# Reviewing a minibinder against an Aliarcobacter butzleri protein

An aspartate marks this site, presenting its negative charge from a β-strand that continues through leucine, threonine and isoleucine toward an acidic helix. The target is a nucleotidyltransferase domain-containing protein from Aliarcobacter butzleri, possibly just one domain of it, and the binder is a helical chain of 91 residues. All structures and binding outcomes here are computed, not measured.

Target sequence: MNPTIDTLIKNIQLFQLFTEVYLFGSVVQNKEFPNDIDLLLVYDKYSSEIQSEKDYIYSFLKKILNLHVDLTILSQEELLETKLLVKIGNFERLK

Starting binder: NLSEEEIDRIVERFVKRRAKELSEEEQEEIIRILKEMVSAESIEEIVEKLRELQRVAGKSRFGRRLMRNTNLSPDPEVMAERLRKKLILLQ

Folding the sequences together gives this model.
């Protein structure tokens, strides 16, 4: 198992405000030395806690993975409108 | 590397496509702000542009989504690269 994926799964409670979580980018494309961690976080109902939770997730993951983390946060409606999963193509669903 | 002309088209297409609920004047101001952010050479410049963006669009769904998805970096070149990638992904 990819160590990055294993670490994210072991810490899945980190994403409690989000109903769907996807990993994409260089980590999924099987690069041995990924530059960034690209995560798509999807929520159902917006809450004011989303912005502070984003900051916490970024800090936590940067600390434990020692990689830059690029978070994309969309509602379920925005995910459908943008067709983002079609555009990124290669992803791993974590939650 | 994308040319300045390609970057301009990406920004314009993104705003025209996703900020339709905003007035044309507001859309034009957001386009200017994003073009300046993508070409910013300092973190201070990026922070100032985010304040301008908050002022123009902070109450709209478009602006909140955009700011929610703008990830700061201490390196302005990394910040600009991430912003360009995000605009392409979200258009």
């Amino acid at each position: 198992m990819n160590p990055t994926i294993d670490t994210l799964i072991k810490n899945i409670q980190l994403f409690q405000l989000f109903t769907e979580v996807y990993l994409f980018g260089s980590v999924v494309q099987n690069k041995e030395f990924p530059n960034d961690i690209d995560l798509l976080l999807v929520y159902d109902k917006y809450s004011s806690e989303i912005q502070s939770e984003k900051d916490y997730i970024y800090s936590f993951l940067k600390k434990i993975l020692n990689l830059h983390v690029d978070l994309t946060i969309l509602s379920q409606e925005e995910l459908l409108e943008t067709k983002l999963l079609v555009k990124i193509g290669n992803f791993e669903r974590l939650k | 590397n994308l040319s300045e002309e390609e970057i301009d088209r990406i920004v314009e297409r993104f705003v025209k496509r996703r900020a339709k609920e905003l007035s044309e004047e507001e859309q034009e101001e957001i386009i200017r702000i994003l073009k300046e952010m993508v070409s910013a050479e300092s973190i201070e410049e990026i922070v100032e542009k985010l304040r301008e963006l908050q002022r123009v669009a902070g109450k709209s769904r478009f602006g909140r989504r955009l700011m929610r998805n703008t990830n700061l970096s201490p390196d302005p070149e990394v910040m600009a690269e991430r912003l360009r990638k995000k605009l392409i992904l979200l258009q």

Each mutant is built from and compared with the reference, the best design so far.

## 1. Arg68 to Glu, Lys86 to Arg, Ile88 to Phe

The binder's Arg68, in helix 4, pairs with the target's Glu78, lies against Ile73 and hydrogen-bonds to its backbone, while its own backbone bonds to Lys54. Lys86, in helix 5, forms a salt bridge with the target's Asp70 and hydrogen-bonds to Thr72 and the Leu71 backbone. Ile88 grazes the target's Lys87.

The mutant's complex is predicted to be far looser, with no reliable binding geometry. Glutamate could repel the target's Glu78, but the mutations cannot be judged separately.

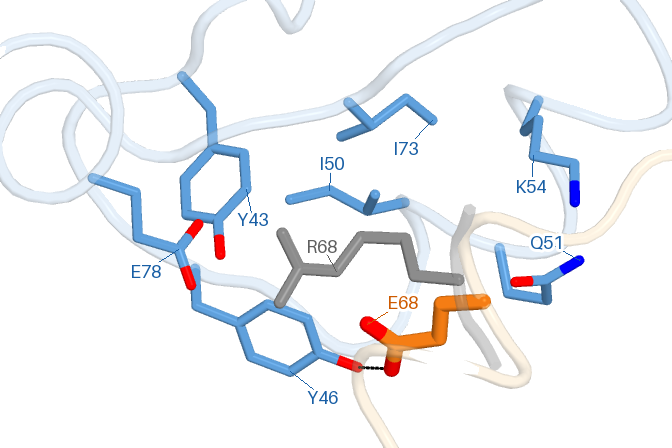
Arg68 to Glu near the target's Tyr43, Lys54, Ile73 and Glu78, with the old side chain gray, the new one orange and target residues blue. These views use one predicted model apiece and draw its polar contacts as dashes; the text goes by what most predictions agree on, which may be fewer bonds.

## 2. Arg65 to His, Lys86 to Glu, Gln91 to Asn

The binder's Arg65, in helix 4, pairs with the target's Glu78 and Glu81, and Lys86 with Asp70. The terminal Gln91 bonds through its backbone to the target's Lys87.

Predicted binding suffers greatly, and the binder's placement becomes uncertain. Putting an acid opposite the target's Asp70 is a plausible cause.

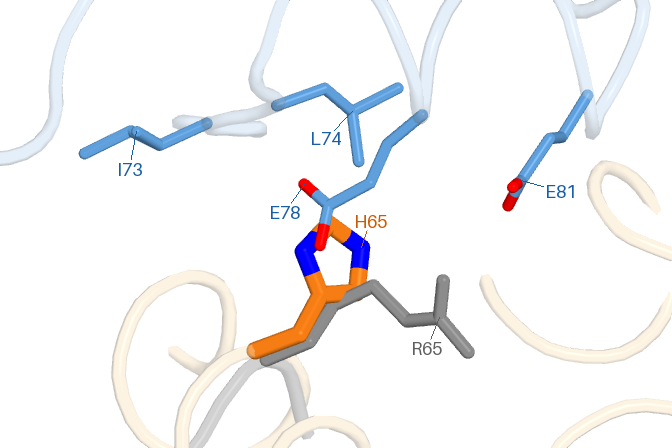
Arg65 to His, overlaid on the reference pose, near the target's Leu74, Glu78 and Glu81.

## 3. Lys86 to Tyr, Leu90 to Val

The binder's Lys86 engages the target strand from Asp70 to Thr72, and Leu90 rests against Leu74 farther along.

After these mutations, the binder is expected to bind much more loosely, and no dependable complex emerges. Tyrosine lacks lysine's charge and valine lacks leucine's reach, so either could matter.

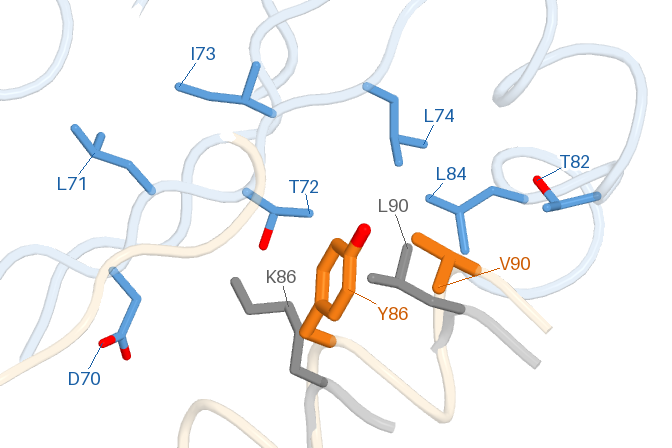
Lys86 to Tyr and Leu90 to Val beside the target's Asp70, Leu71, Thr72 and Leu74.

## 4. Val78 to Ile

The binder's Val78, in helix 5, has no lasting contact with the target.

Predicted affinity holds about steady. Isoleucine also stays clear of the target, which probably explains why the extra carbon matters little. The reference keeps valine.

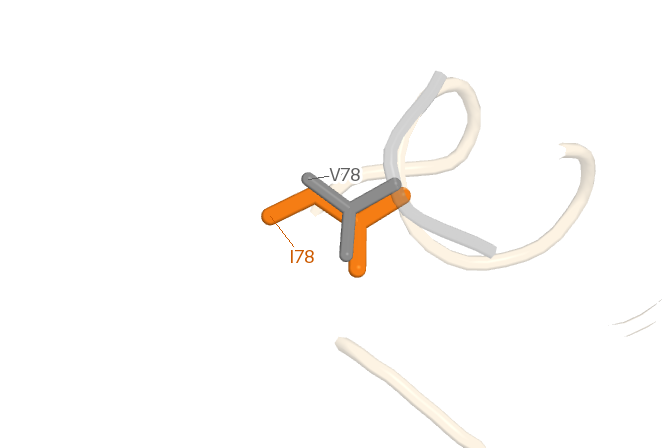
Val78 to Ile, with no target residue near enough to draw.

## 5. Arg68 to Thr, Leu89 to Asp

The binder's Arg68 links the target's Ile73 and Glu78. Leu89, in helix 5, nestles against the target's Phe24 and Leu84, with a backbone bond to Lys87.

The resulting complex is modelled as much looser, and its arrangement is unresolved. Threonine is probably too short to replace arginine, and aspartate brings charge to an oily patch.

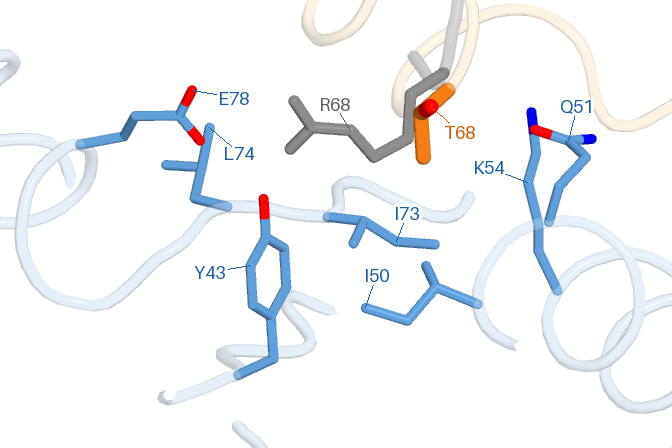
Arg68 to Thr, overlaid on the reference pose, near the target's Lys54, Ile73 and Glu78.

## 6. Lys85 to Arg, Gln91 to Leu

The binder's Lys85, in helix 5, forms salt bridges with the target's Asp38 and Asp70. Gln91 meets the target's Lys87 through its backbone.

Modelled binding suffers badly, leaving no trustworthy placement. The contacts do not explain this, since arginine keeps the charge and leucine keeps the backbone.

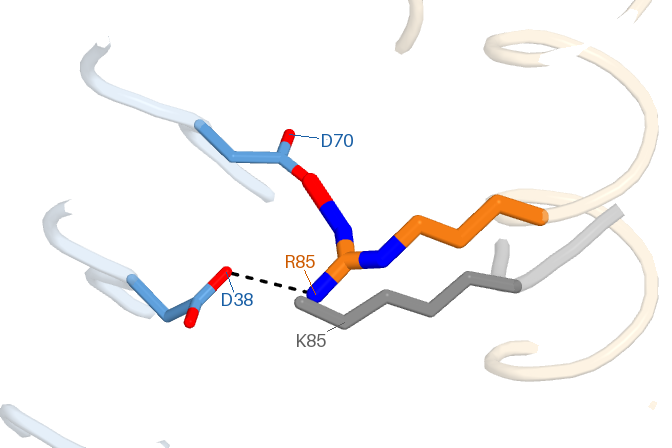
Lys85 to Arg beside the target's Asp38 and Asp70.

## 7. Arg68 to Tyr, Thr70 to His, Arg82 to Asn

The binder's Arg68 holds the target's Ile73 and Glu78, Thr70 in the following loop brushes the target's Lys54, and Arg82 in helix 5 pairs with Asp36.

The mutant is expected to bind far more loosely and cannot be placed with confidence. Removing positive charges that face target acids may be responsible.

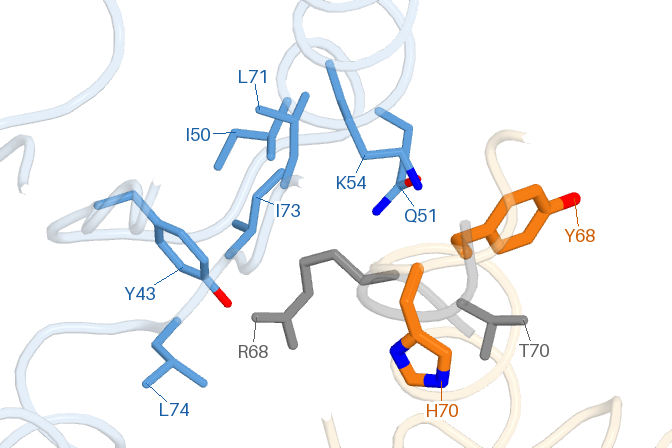
Arg68 to Tyr and Thr70 to His near the target's Tyr43, Lys54, Leu71 and Ile73.

## 8. Arg61 to Tyr, Asn71 to Phe

The binder's Arg61, in helix 4, only skims the target's Glu77. Asn71, in the loop, hydrogen-bonds to the target's Lys54, Asp70 and Leu71 backbone.

Predicted affinity falls steeply, and the binding mode is unclear. Phenylalanine's ring cannot reproduce asparagine's hydrogen bonds, making it the likelier culprit.

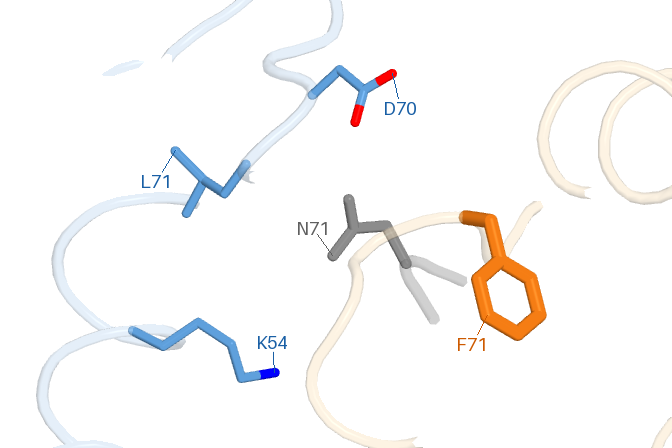
Asn71 to Phe beside the target's Lys54, Asp70 and Leu71.

## 9. Arg68 to Ala, Lys86 to Arg, Leu90 to Ala

All these binder residues meet the target strand: Arg68 at Ile73, Lys86 from Asp70 to Thr72, and Leu90 at Leu74.

The complex is computed to be far looser than the reference's, with no convincing geometry. The alanines probably give up too much contact, so arginine at 86 is not tested on its own merits.

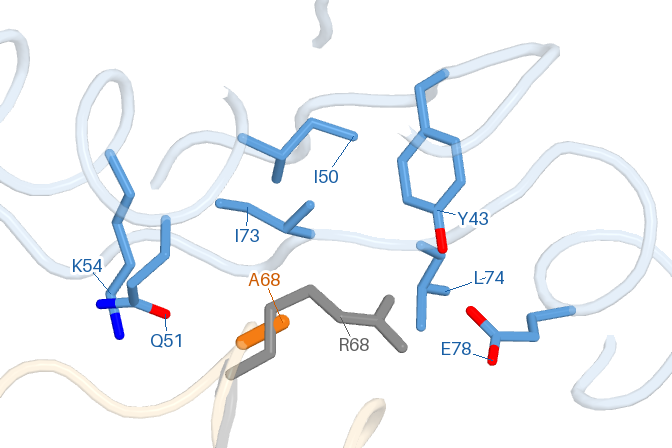
Arg68 to Ala, overlaid on the reference pose, near the target's Ile73, Leu74 and Glu78.

## 10. Lys85 to Tyr

The binder's Lys85 bridges the target's Asp38 and Asp70.

Predicted binding suffers heavily, and the model no longer settles on a complex. This lone mutation suggests that the current reference needs its salt bridges here, or has no room for a ring.

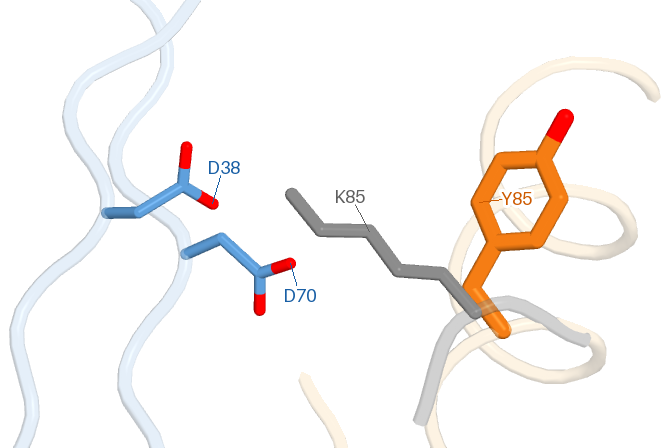
Lys85 to Tyr, overlaid on the reference pose, beside the target's Asp38 and Asp70.

## 11. Glu4 to Arg, Lys49 to Arg

Neither the binder's Glu4, in helix 1, nor Lys49, in helix 3, keeps contact with the target.

After these mutations, the binder is predicted to bind more tightly, and the mutant becomes the reference. Both arginines stay off the interface. Elsewhere, the binder's Arg61 gains a salt bridge with the target's Glu81, Lys85 gains one with Asp36, and Leu89 reaches Thr72, while Asn71 loses its bond to the Leu71 backbone. Added positive charge may suit this acidic site, but any effect is indirect.

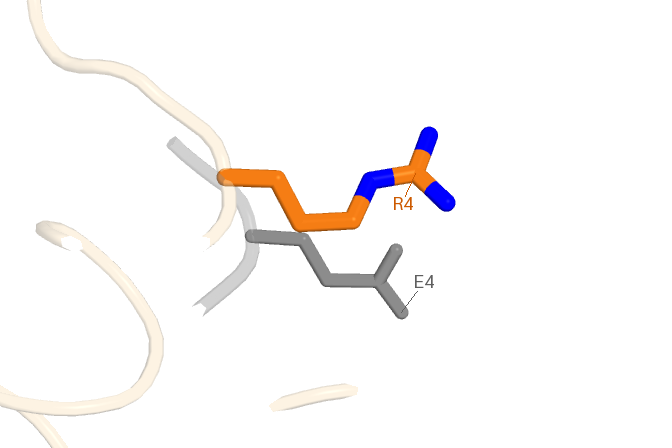
Glu4 to Arg, with no target residue within drawing range.

## 12. Asn69 to Gln, Asn71 to Glu, Lys85 to Arg

The binder's Asn69, in helix 4, sits against the target's Thr72 and bonds to the Ile73 backbone. Asn71 bonds to the target's Lys54 and Asp70, and Lys85 pairs with Asp36, Asp38 and Asp70.

Computed affinity falls sharply. The binder's Arg85 keeps the salt bridges, and Gln69 keeps the backbone bond but leaves the target's Thr72. Glu71 loses asparagine's hydrogen bonds, touches the target's Tyr58 and lies near Asp70, making charge repulsion a likely contributor.

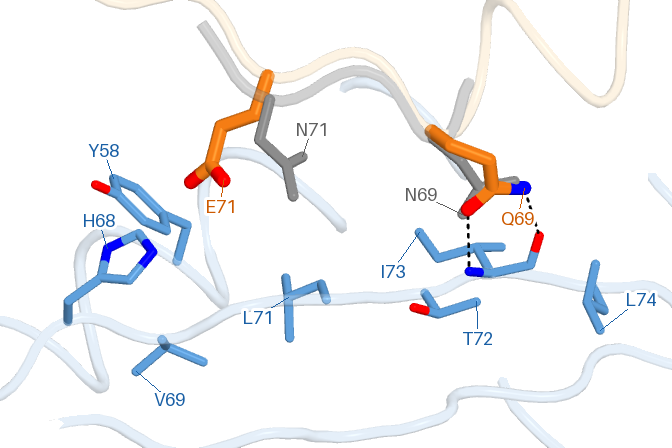
Asn69 to Gln and Asn71 to Glu near the target's Tyr58, Leu71, Thr72 and Ile73.

## 13. Arg68 to His, Leu89 to Pro

The binder's Arg68 still spans the target's Ile73 and Glu78, while Leu89 now contacts Phe24, Thr72, Leu84 and Ile88.

This complex is predicted to be much looser, and its structure is in doubt. Histidine lacks arginine's reach, and proline may both distort helix 5 and uncover the hydrophobic patch.

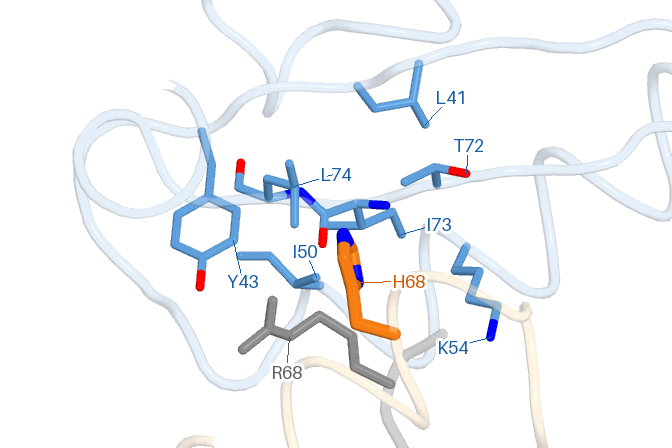
Arg68 to His, overlaid on the reference pose, near the target's Tyr43, Lys54 and Ile73.

## 14. Val11 to Ile, Arg82 to Lys

The binder's Val11, in helix 1, lies off the interface. Arg82 now leans on the target's His68 and hydrogen-bonds to it.

Predicted binding suffers. Neither new residue holds a target contact. The binder's Asn71 also loses the target's Asp70, Lys85 loses Asp36, and Leu89 loses Thr72. Arginine's flat, hydrogen-bonding tip may offer something that charge alone cannot, though Ile11 could contribute.

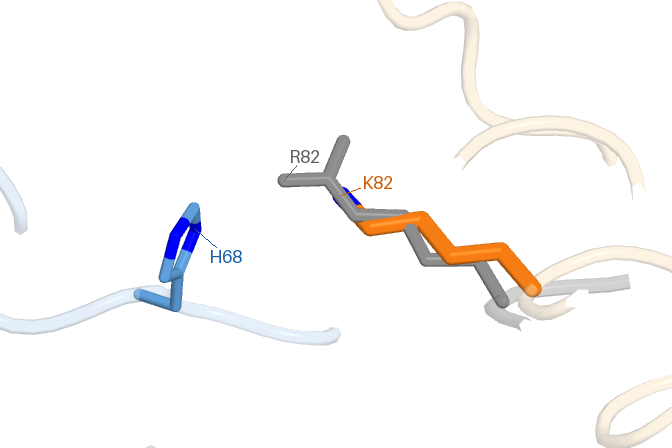
Arg82 to Lys beside the target's His68.

## 15. Thr70 to Ile

The binder's Thr70, in the loop after helix 4, makes only glancing contact with the target's Lys54.

With this mutation, the binder is expected to bind more tightly, and Ile70 joins the reference. Its backbone now hydrogen-bonds to the target's Lys54. The side chain shows no target contact, so it may help by shaping the loop.

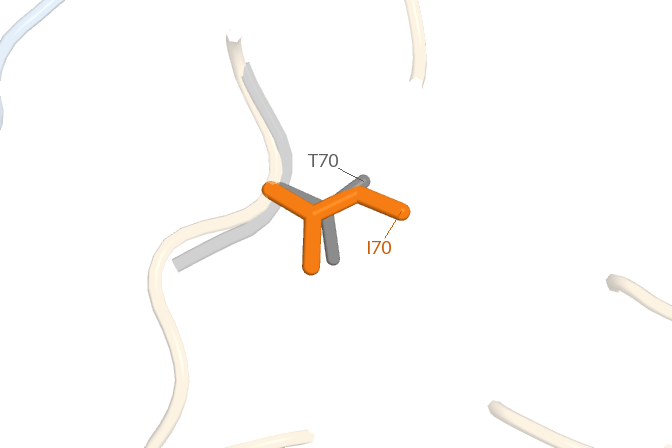
Thr70 to Ile, with no target residue close enough to show.

## 16. Ala19 to Gly, Arg65 to Met, Met79 to Phe

The binder's Ala19, in a loop, and Met79, in helix 5, make no lasting target contact. Arg65 lies along the target's Leu74 and Glu78 and pairs with Glu81.

Predicted affinity rises, and all these mutations enter the reference. The binder's Met65 keeps the packing without the salt bridge, Gly19 and Phe79 remain off the interface, and Leu89 loses the target's Thr72. A long, flexible side chain apparently suffices at 65, but no single mutation can be credited.

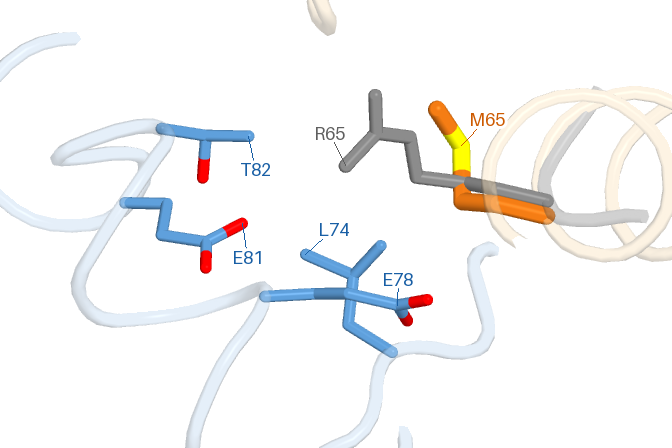
Arg65 to Met near the target's Leu74, Glu78, Glu81 and Thr82.

## 17. Arg18 to Gln, Lys85 to Glu, Gln91 to Arg

The binder's Arg18, in helix 1, rests on the target's Thr82, close to the like-charged Lys87. Lys85 now only brushes the target's Asp36, and Gln91 retains its backbone bond to Lys87.

The mutant's complex is predicted to be looser, so the reference stands. The binder's Gln18 just grazes the target's Thr82 and Lys87, Glu85 has no lasting contact, and Arg91 keeps the backbone bond. Lost packing or an acid near the target's aspartates may outweigh any relief of repulsion at 18.

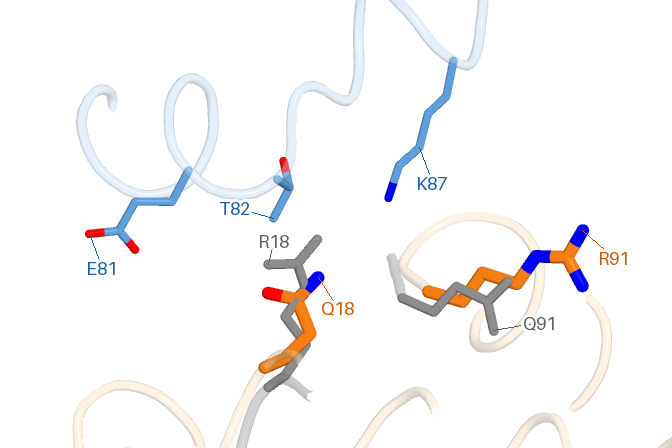
Arg18 to Gln and Gln91 to Arg near the target's Glu81, Thr82 and Lys87.

## What the predictions favor

The best design is mutant 16, carrying Glu4 to Arg, Ala19 to Gly, Lys49 to Arg, Arg65 to Met, Thr70 to Ile and Met79 to Phe. It is predicted to bind far better than the start, through a confidently modelled interface.

Final binder: NLSREEIDRIVERFVKRRGKELSEEEQEEIIRILKEMVSAESIEEIVERLRELQRVAGKSRFGRMLMRNINLSPDPEVFAERLRKKLILLQ

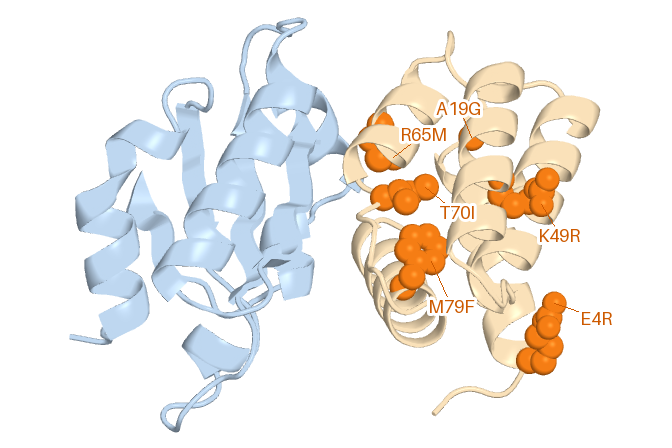
The final complex, with the target pale blue, the binder pale orange and side chains that differ from the start as orange spheres.

The predictions favor polar partners along the target strand from Asp70 to Ile73: the binder's Arg68, Asn69, Asn71 and Lys86. Arg68 also reaches the target's Tyr43 and Glu78. Every mutant altering these residues fares far worse, though always with other mutations present.

Around that core, the models favor binder arginines at 61 for the target's Glu77 and Glu81, at 82 for His68, and at 18 for Thr82. Hydrophobic side chains suit 89, against the target's Phe24 and Leu84, and 90 and 65, against Leu74. Isoleucine is favored over threonine at binder position 70, whose backbone meets the target's Lys54.

The predictions argue against acids at binder positions 68, 71, 85 and 86, short side chains at 68 and 90, and charge or proline at 89. They also caution against tyrosine at 85, which alone undoes the starting design's modelled complex, even though Lys85 has no lasting salt bridge in the final one.